The target is NTP pyrophosphohydrolase including oxidative damage repair enzymes, from Streptococcus sanguinis.

Target sequence: MTVKLISHTLIEKEGKYLLIKRSKIKRGLPNVYPSYWDIPGGSVEENELPREAALREAMEEVNQKILIDKIIHEDSQFDASKDTVFTRLVYAGRITEQRDIILVP

Starting nanobody, numbered sequentially along the chain: QVQLVESGGGLVQAGGSLRLSCAASGRTSSILIIGWFRQAPGKERDIVAAIFLLVGRTYYADSVKGRFTISRDNAKNTVYLQMNSLKPEDTAVYYCNALAFGPSSSGRYNSWGQGTQVTVSS

In silico complex, binder last:
Amino acid sequence: MTVKLISHTLIEKEGKYLLIKRSKIKRGLPNVYPSYWDIPGGSVEENELPREAALREAMEEVNQKILIDKIIHEDSQFDASKDTVFTRLVYAGRITEQRDIILVP
Amino acid sequence: QVQLVESGGGLVQAGGSLRLSCAASGRTSSILIIGWFRQAPGKERDIVAAIFLLVGRTYYADSVKGRFTISRDNAKNTVYLQMNSLKPEDTAVYYCNALAFGPSSSGRYNSWGQGTQVTVSS
């Protein structure tokens, strides 16, 4: 039995939370799953700390550089098909602003 | 892993009120966000309100702010949508949605209820 870590971040900006919206549009036919939502996150990779994974996934999934404030939740579940416990760590985070380079014309 | 059952829909006159219920069962400790969505005929399913359980914050669409209130009864694993000052444009099928963790590495699920019809007459 193996334990693997997954990092997620609930990302705040100005009192609102950043979610991933997954919409499917089919021409001529309505999609059964037209809209749904998710939070950023993904597997902690080899030689990666859980906070590093949270930062990387935020950039990869929502193109945001964030500051992690604290861990707010843990959820662990066993996947029998993989003989693996997946432990999810949820962080609270905030968007940081990185526009110093853009200010140079 | 999570089942949702909506109730409380019906026919109501404009200016009236309804309270929708979303009862959750199954692995409810894995639920992160519970939201209400609505779909009018010929329209996309749009978010109405949500409650973020880990942080206790709520969200409302602009079209319902000040009229609708989302609330939670932890003891009953139930989320409510109190709908006041109803308008004909609020007519829709209302769906409860839960974003929850599942057992696999990619296991994030949106579970949907069956929907409950709300009809607001002039």

All structures and binding changes here come from a computational model that evaluates predicted interfaces, and none is measured.

## Design 1: F101A

The binder's F101, in CDR3, lies against target H8, D75, R88 and V90, and its backbone hydrogen-bonds to Q77. Cutting it to alanine is computed to be unfavorable. A101 reaches only R88, and binder S30 and S104 lose their hydrogen bonds to the target. A methyl group probably cannot cover the surface the ring did.

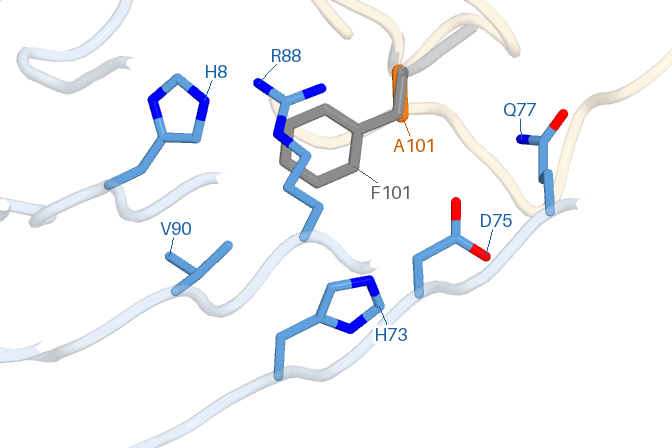
F101A near target H8, D75, R88 and V90, with the old side chain gray, the new one orange and target residues blue. Here and below, any dashes link polar atoms that lie close in one sampled model; the text follows the consensus of the predictions, so the two can differ.

## Design 2: I34V

Binder I34, in CDR1, has no consistent contact with the target. Valine comes out level in the prediction. It only grazes target W37, so the missing methyl seems to matter little. The starting sequence remains the working design.

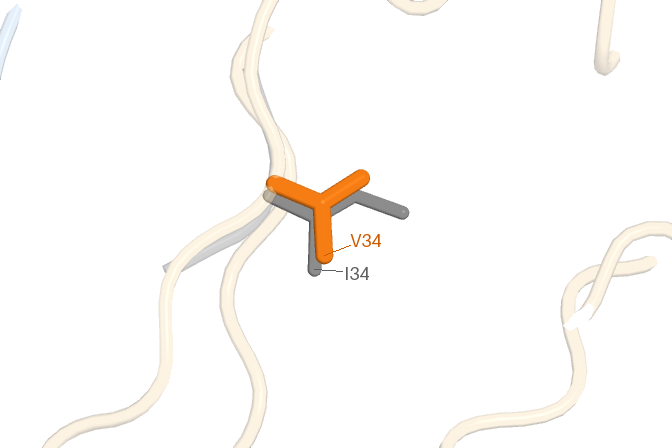
I34V, with no target residue close enough to draw.

## Design 3: S105F

In CDR3, binder S105 touches target F86 and hydrogen-bonds to R88 through its backbone. Phenylalanine is expected to neither help nor hurt, and is not kept. The ring meets target I6 and F86, but the pose shifts, the R88 bond goes and binder R27 loses its contacts. Gains and losses may cancel.

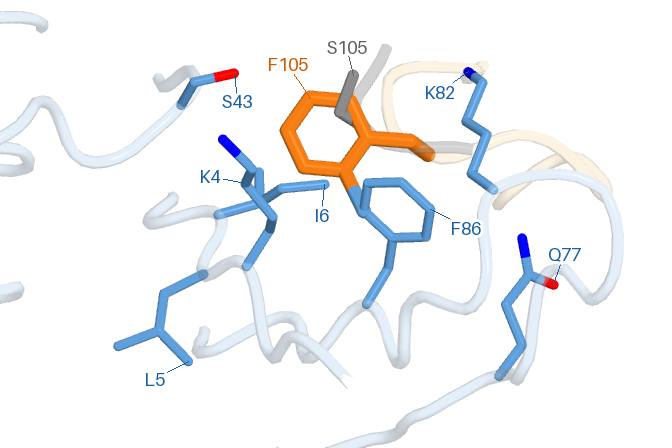
S105F among target residues including I6, Q77 and F86.

## Design 4: S104Y

Binder S104, also in CDR3, makes a backbone hydrogen bond to target R88. Tyrosine comes out ahead in the prediction, and S104Y enters the working design. Y104 merely brushes target D79 and R88. Elsewhere, binder E44 gains a salt bridge to target K21 while binder R27 loses its contacts. The ring's own light contacts do not explain the gain.

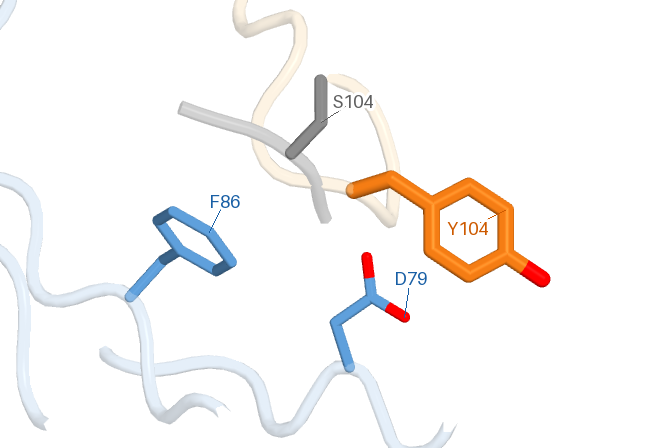
S104Y beside target D79 and F86.

## Design 5: N110L

The binder's N110, in CDR3, rests against target Y36 and W37 and hydrogen-bonds to the W37 backbone. Leucine is computed to be strongly unfavorable. It touches target Y33 and Y36 but lets go of W37. Even among aromatic neighbors, a polar amide appears to be worth more than a hydrocarbon of similar size, which cannot bond to the backbone.

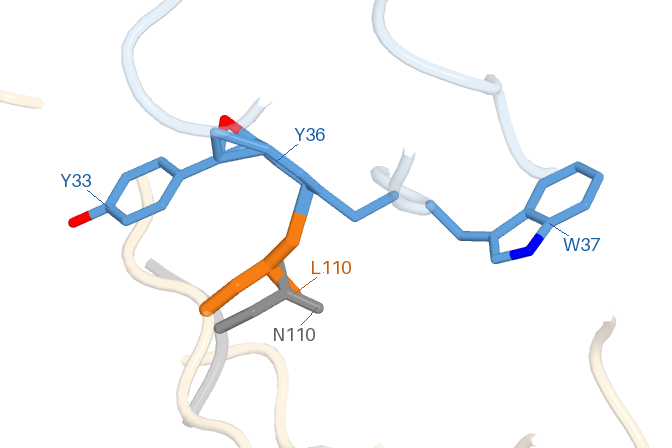
N110L with target Y33, Y36 and W37.

## Design 6: V55I

Binder V55, in CDR2, sits against target L10 and Y17. Lengthening it to isoleucine is expected to hurt, so valine stays. I55 keeps Y17 but loses L10. Both side chains are branched and hydrophobic, which suggests the problem is fit: the added carbon may prevent seating against L10.

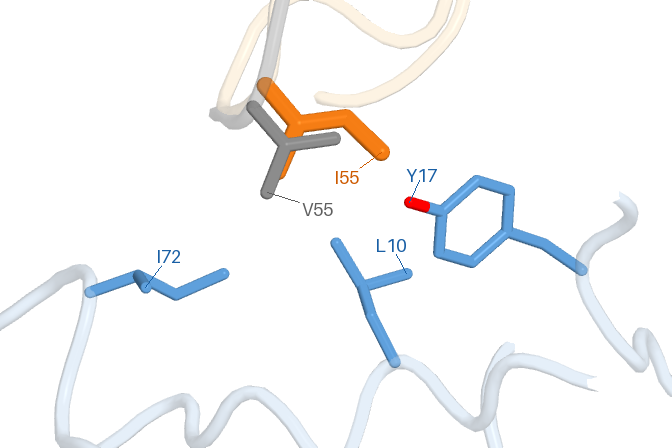
V55I near target L10, Y17 and I72.

## Design 7: Y59N

Binder Y59, in CDR2, has only a glancing contact with target K16. Asparagine is computed to be favorable and joins S104Y in the working design. N59 lies against K16 and hydrogen-bonds to the backbone of target G15 and Y17, while binder D62 gains a salt bridge to K16. A short amide, able to both donate and accept hydrogen bonds, likely suits this exposed backbone better than a bulky ring.

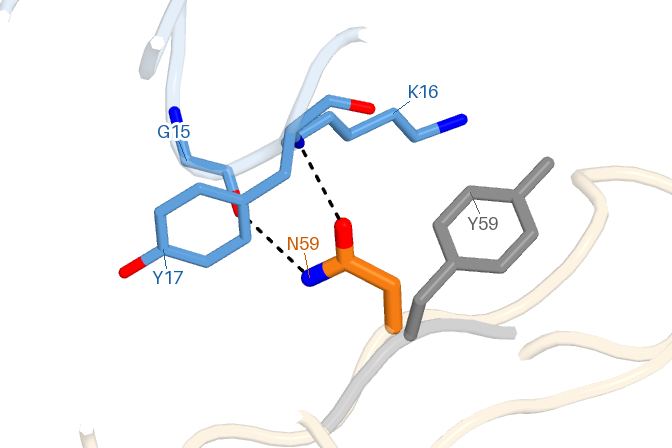
Y59N next to target G15, K16 and Y17.

## Design 8: F52L

The ring of binder F52, in CDR2, contacts target Y17 and L19. Leucine falls far behind in the prediction. It touches target L10 and Y17 but misses L19, and binder N59 loses its bond to the Y17 backbone. Hydrophobicity alone seems insufficient here without the ring's reach and flat face.

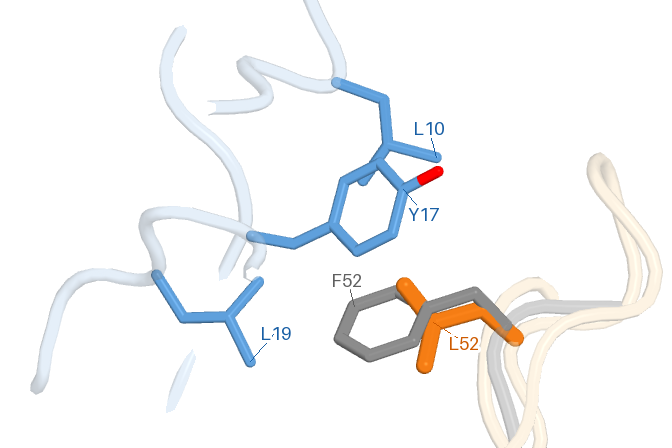
F52L with target L10, Y17 and L19.

## Design 9: N59L

Binder N59 bonds to the backbone of target G15 and Y17 and touches K16. Replacing it with leucine is expected to hurt badly. L59 finds no lasting contact, and the salt bridge from binder D62 to K16 disappears, although binder R57 gains one to target E12. Since leucine is close to asparagine in size, the loss points to the amide's hydrogen bonding.

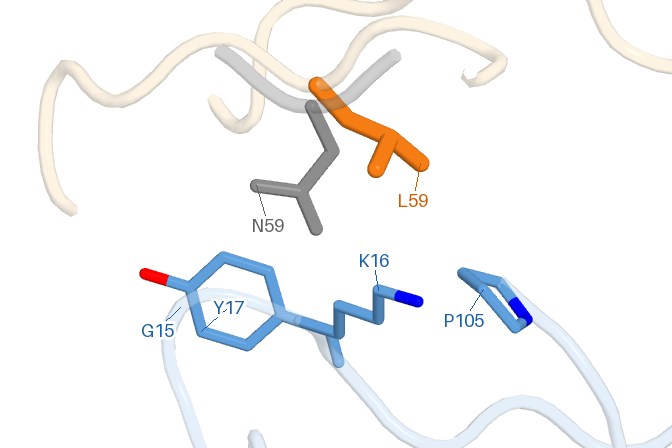
N59L near target G15, K16, Y17 and P105.

## Design 10: F52W

This change enlarges binder F52, which rests on target Y17 and L19. Tryptophan is computed to be unfavorable. It keeps both partners and adds L10, yet binder N59 loses its hold on target K16 and the Y17 backbone. Leucine also disturbed N59, so phenylalanine may have the shape that fills this patch while leaving the nearby hydrogen bonds in place.

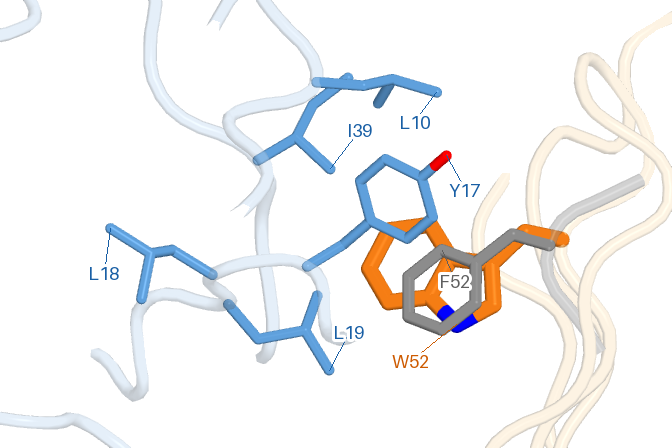
F52W among target residues including L10, Y17 and L19.

## Design 11: G107A

Binder G107, in CDR3, skims target Y33 and R88. Alanine is computed to be neutral, leaving the working design unchanged. Its methyl settles against Y33, so there seems to be room for a small side chain but little reward for one.

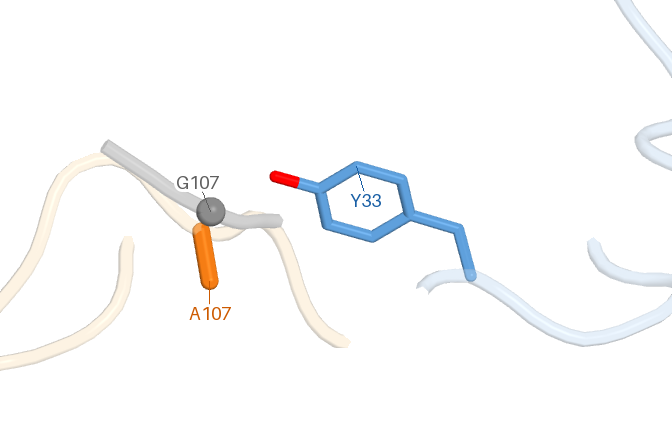
G107A beside target Y33.

## Design 12: L54V

In CDR2, binder L54 nestles against I72, H73 and V90 on the target's strands. Valine comes out far behind in the prediction. It retains I72 and H73 but no longer meets V90. Being a carbon shorter, it probably leaves part of this largely hydrophobic site unfilled.

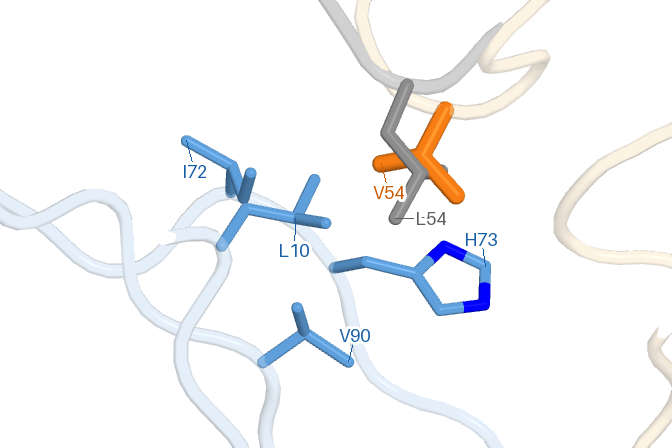
L54V with target L10, I72, H73 and V90.

## Design 13: N59W

Here tryptophan replaces binder N59, the partner of target K16 and the G15 and Y17 backbone. The change is expected to hurt. W59 still touches K16, but the backbone bonds and the binder's D62 salt bridge are gone. Tyrosine, leucine and tryptophan all lack those bonds and all trail asparagine, which supports a need for a compact polar group.

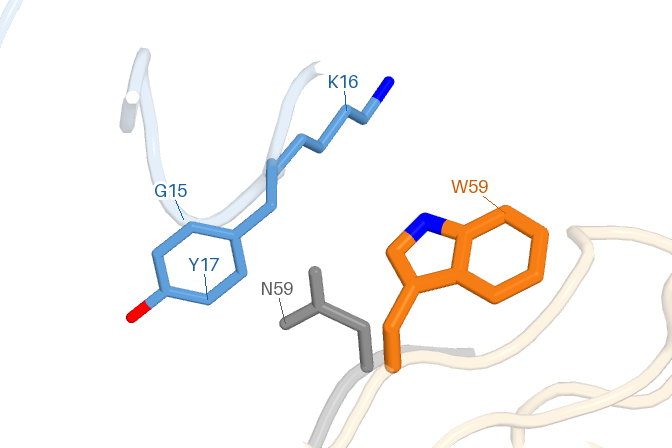
N59W next to target G15, K16 and Y17.

## Design 14: L99V

Binder L99, in CDR3, leans on target D38. Shortening it to valine is computed to be highly unfavorable. V99 touches target W37 instead, and farther along the loop binder S105 and S106 lose their contacts while Y104 finds new ones. Leucine may help position CDR3 as a whole, beyond its own modest contact.

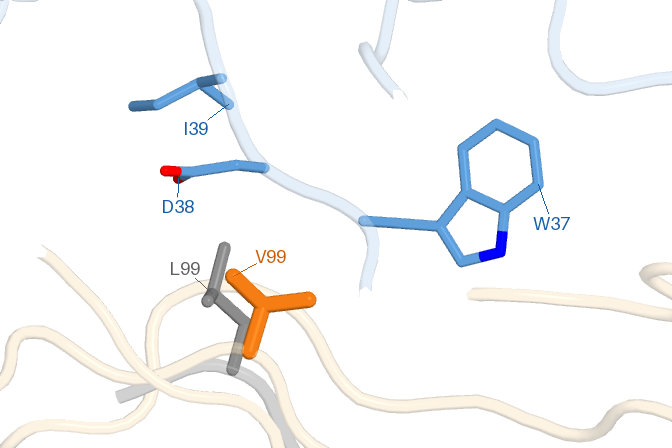
L99V near target W37, D38 and I39.

## Design 15: Y104S

This change restores the starting residue at binder Y104, which now lightly touches target F78 and D79. Serine comes out behind in the prediction, in agreement with design 4, so tyrosine stays. S104 regains its backbone bond to target R88, but binder G102 loses its own, and binder S106 leaves target I6 and F86. The tyrosine may act through the loop's arrangement.

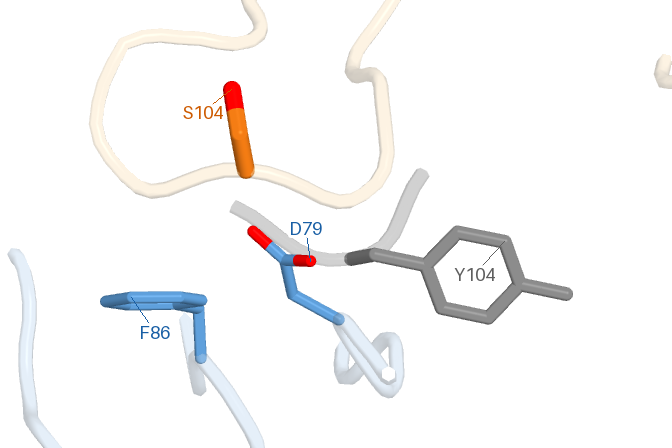
Y104S near target D79 and F86, with the old binder laid onto the new pose.

## Design 16: P103S

Binder P103, in CDR3, makes no sustained contact with the target. Serine is expected to make little difference and is not adopted. It just reaches target R88, while its neighbors in the loop trade some contacts for others. Proline's rigidity appears dispensable here.

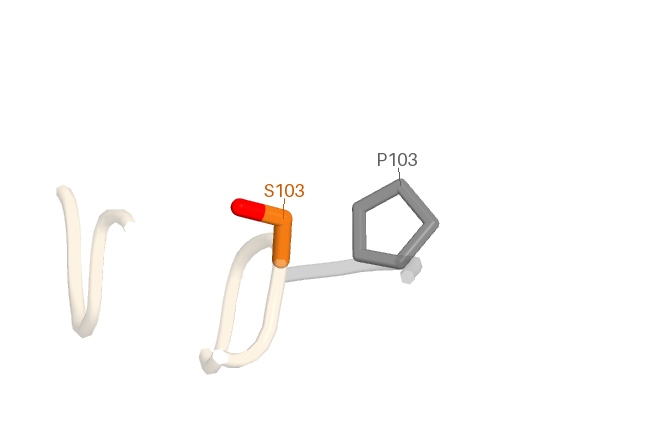
P103S, with no target residue near enough to be shown.

## Design 17: F101I

In the working design, binder F101 contacts target H73, R88 and V90. Isoleucine is computed to be unfavorable. It touches D75 and R88, giving up H73 and V90, and binder S105 loses its backbone bond to R88. Alanine also lost V90, so a broad ring seems better able to span this strand surface than either aliphatic side chain.

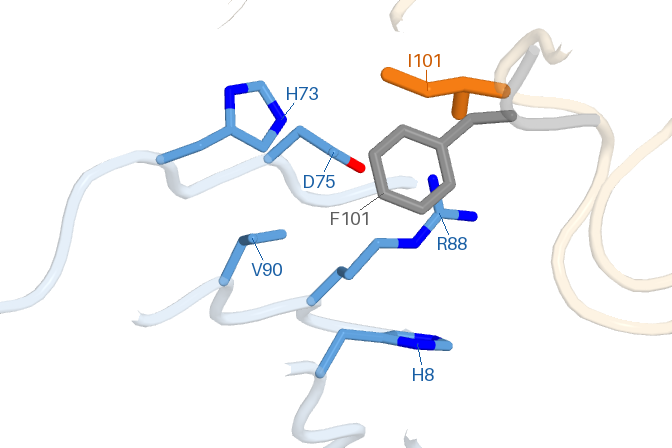
F101I with target H8, H73, D75, R88 and V90.

## Design 18: G102I

Binder G102, in CDR3, hydrogen-bonds to target R88 through its backbone. Isoleucine comes out ahead in the prediction and enters the working design. The bond persists, and the new side chain adds no contact of its own. Elsewhere, binder Y104 gains a backbone bond to target Q77, binder L32 meets target I39, and binder V55 takes over target I72 from L54. Replacing flexible glycine may steady the loop, though the contacts do not establish this.

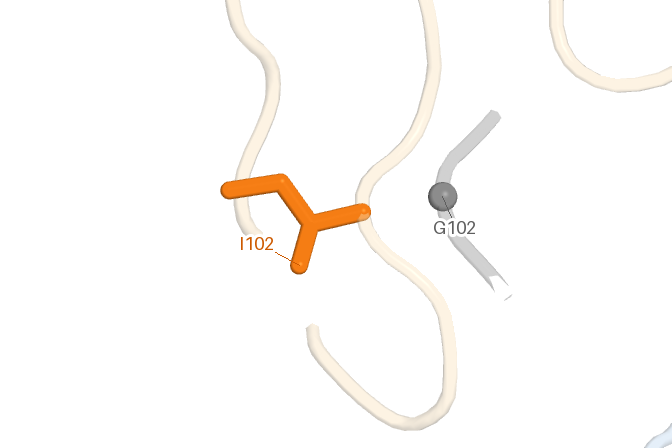
G102I, with no target residue within drawing distance.

## The resulting design

The best design carries Y59N + G102I + S104Y. It comes out far ahead of the starting nanobody in the prediction, and its interface is modelled with confidence.

Final sequence: QVQLVESGGGLVQAGGSLRLSCAASGRTSSILIIGWFRQAPGKERDIVAAIFLLVGRTNYADSVKGRFTISRDNAKNTVYLQMNSLKPEDTAVYYCNALAFIPYSSGRYNSWGQGTQVTVSS

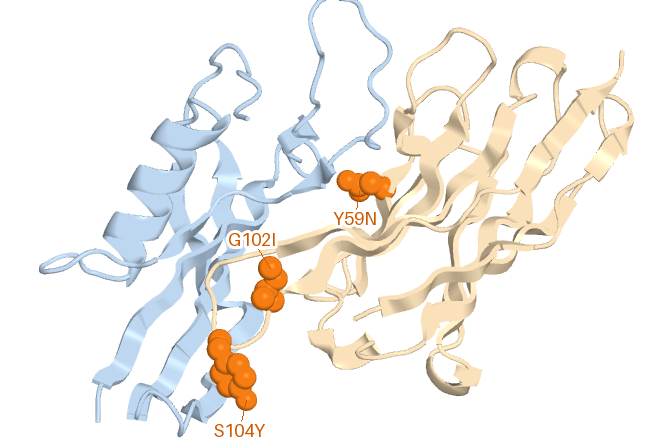
The whole final complex, with the target pale blue, the binder pale orange and the side chains that differ from the start as orange spheres.

## What this target wants

In CDR2, the predictions favor closely fitted hydrophobic side chains: phenylalanine at binder position 52 against target L10, Y17 and L19, leucine at 54 reaching target V90, and valine at 55 against target L10. Next to them, the backbone of target G15 and Y17 is best met by asparagine at binder position 59, accompanied by a salt bridge from binder D62 to target K16.

In CDR3, they favor leucine at 99 against target D38, phenylalanine at 101 against target R88, and asparagine at 110 bonding to the backbone of target W37. Isoleucine at 102 and tyrosine at 104 are also preferred, possibly for how they shape the loop. Binder positions 34, 103, 105 and 107 tolerate the one substitution tried at each, without predicted gain.

The predictions argue against replacing the binder's asparagines at 59 and 110 with hydrophobic residues, shrinking 52, 54, 99 or 101, and enlarging 52 or 55. Here they reward matching shape and backbone hydrogen bonding more consistently than added bulk.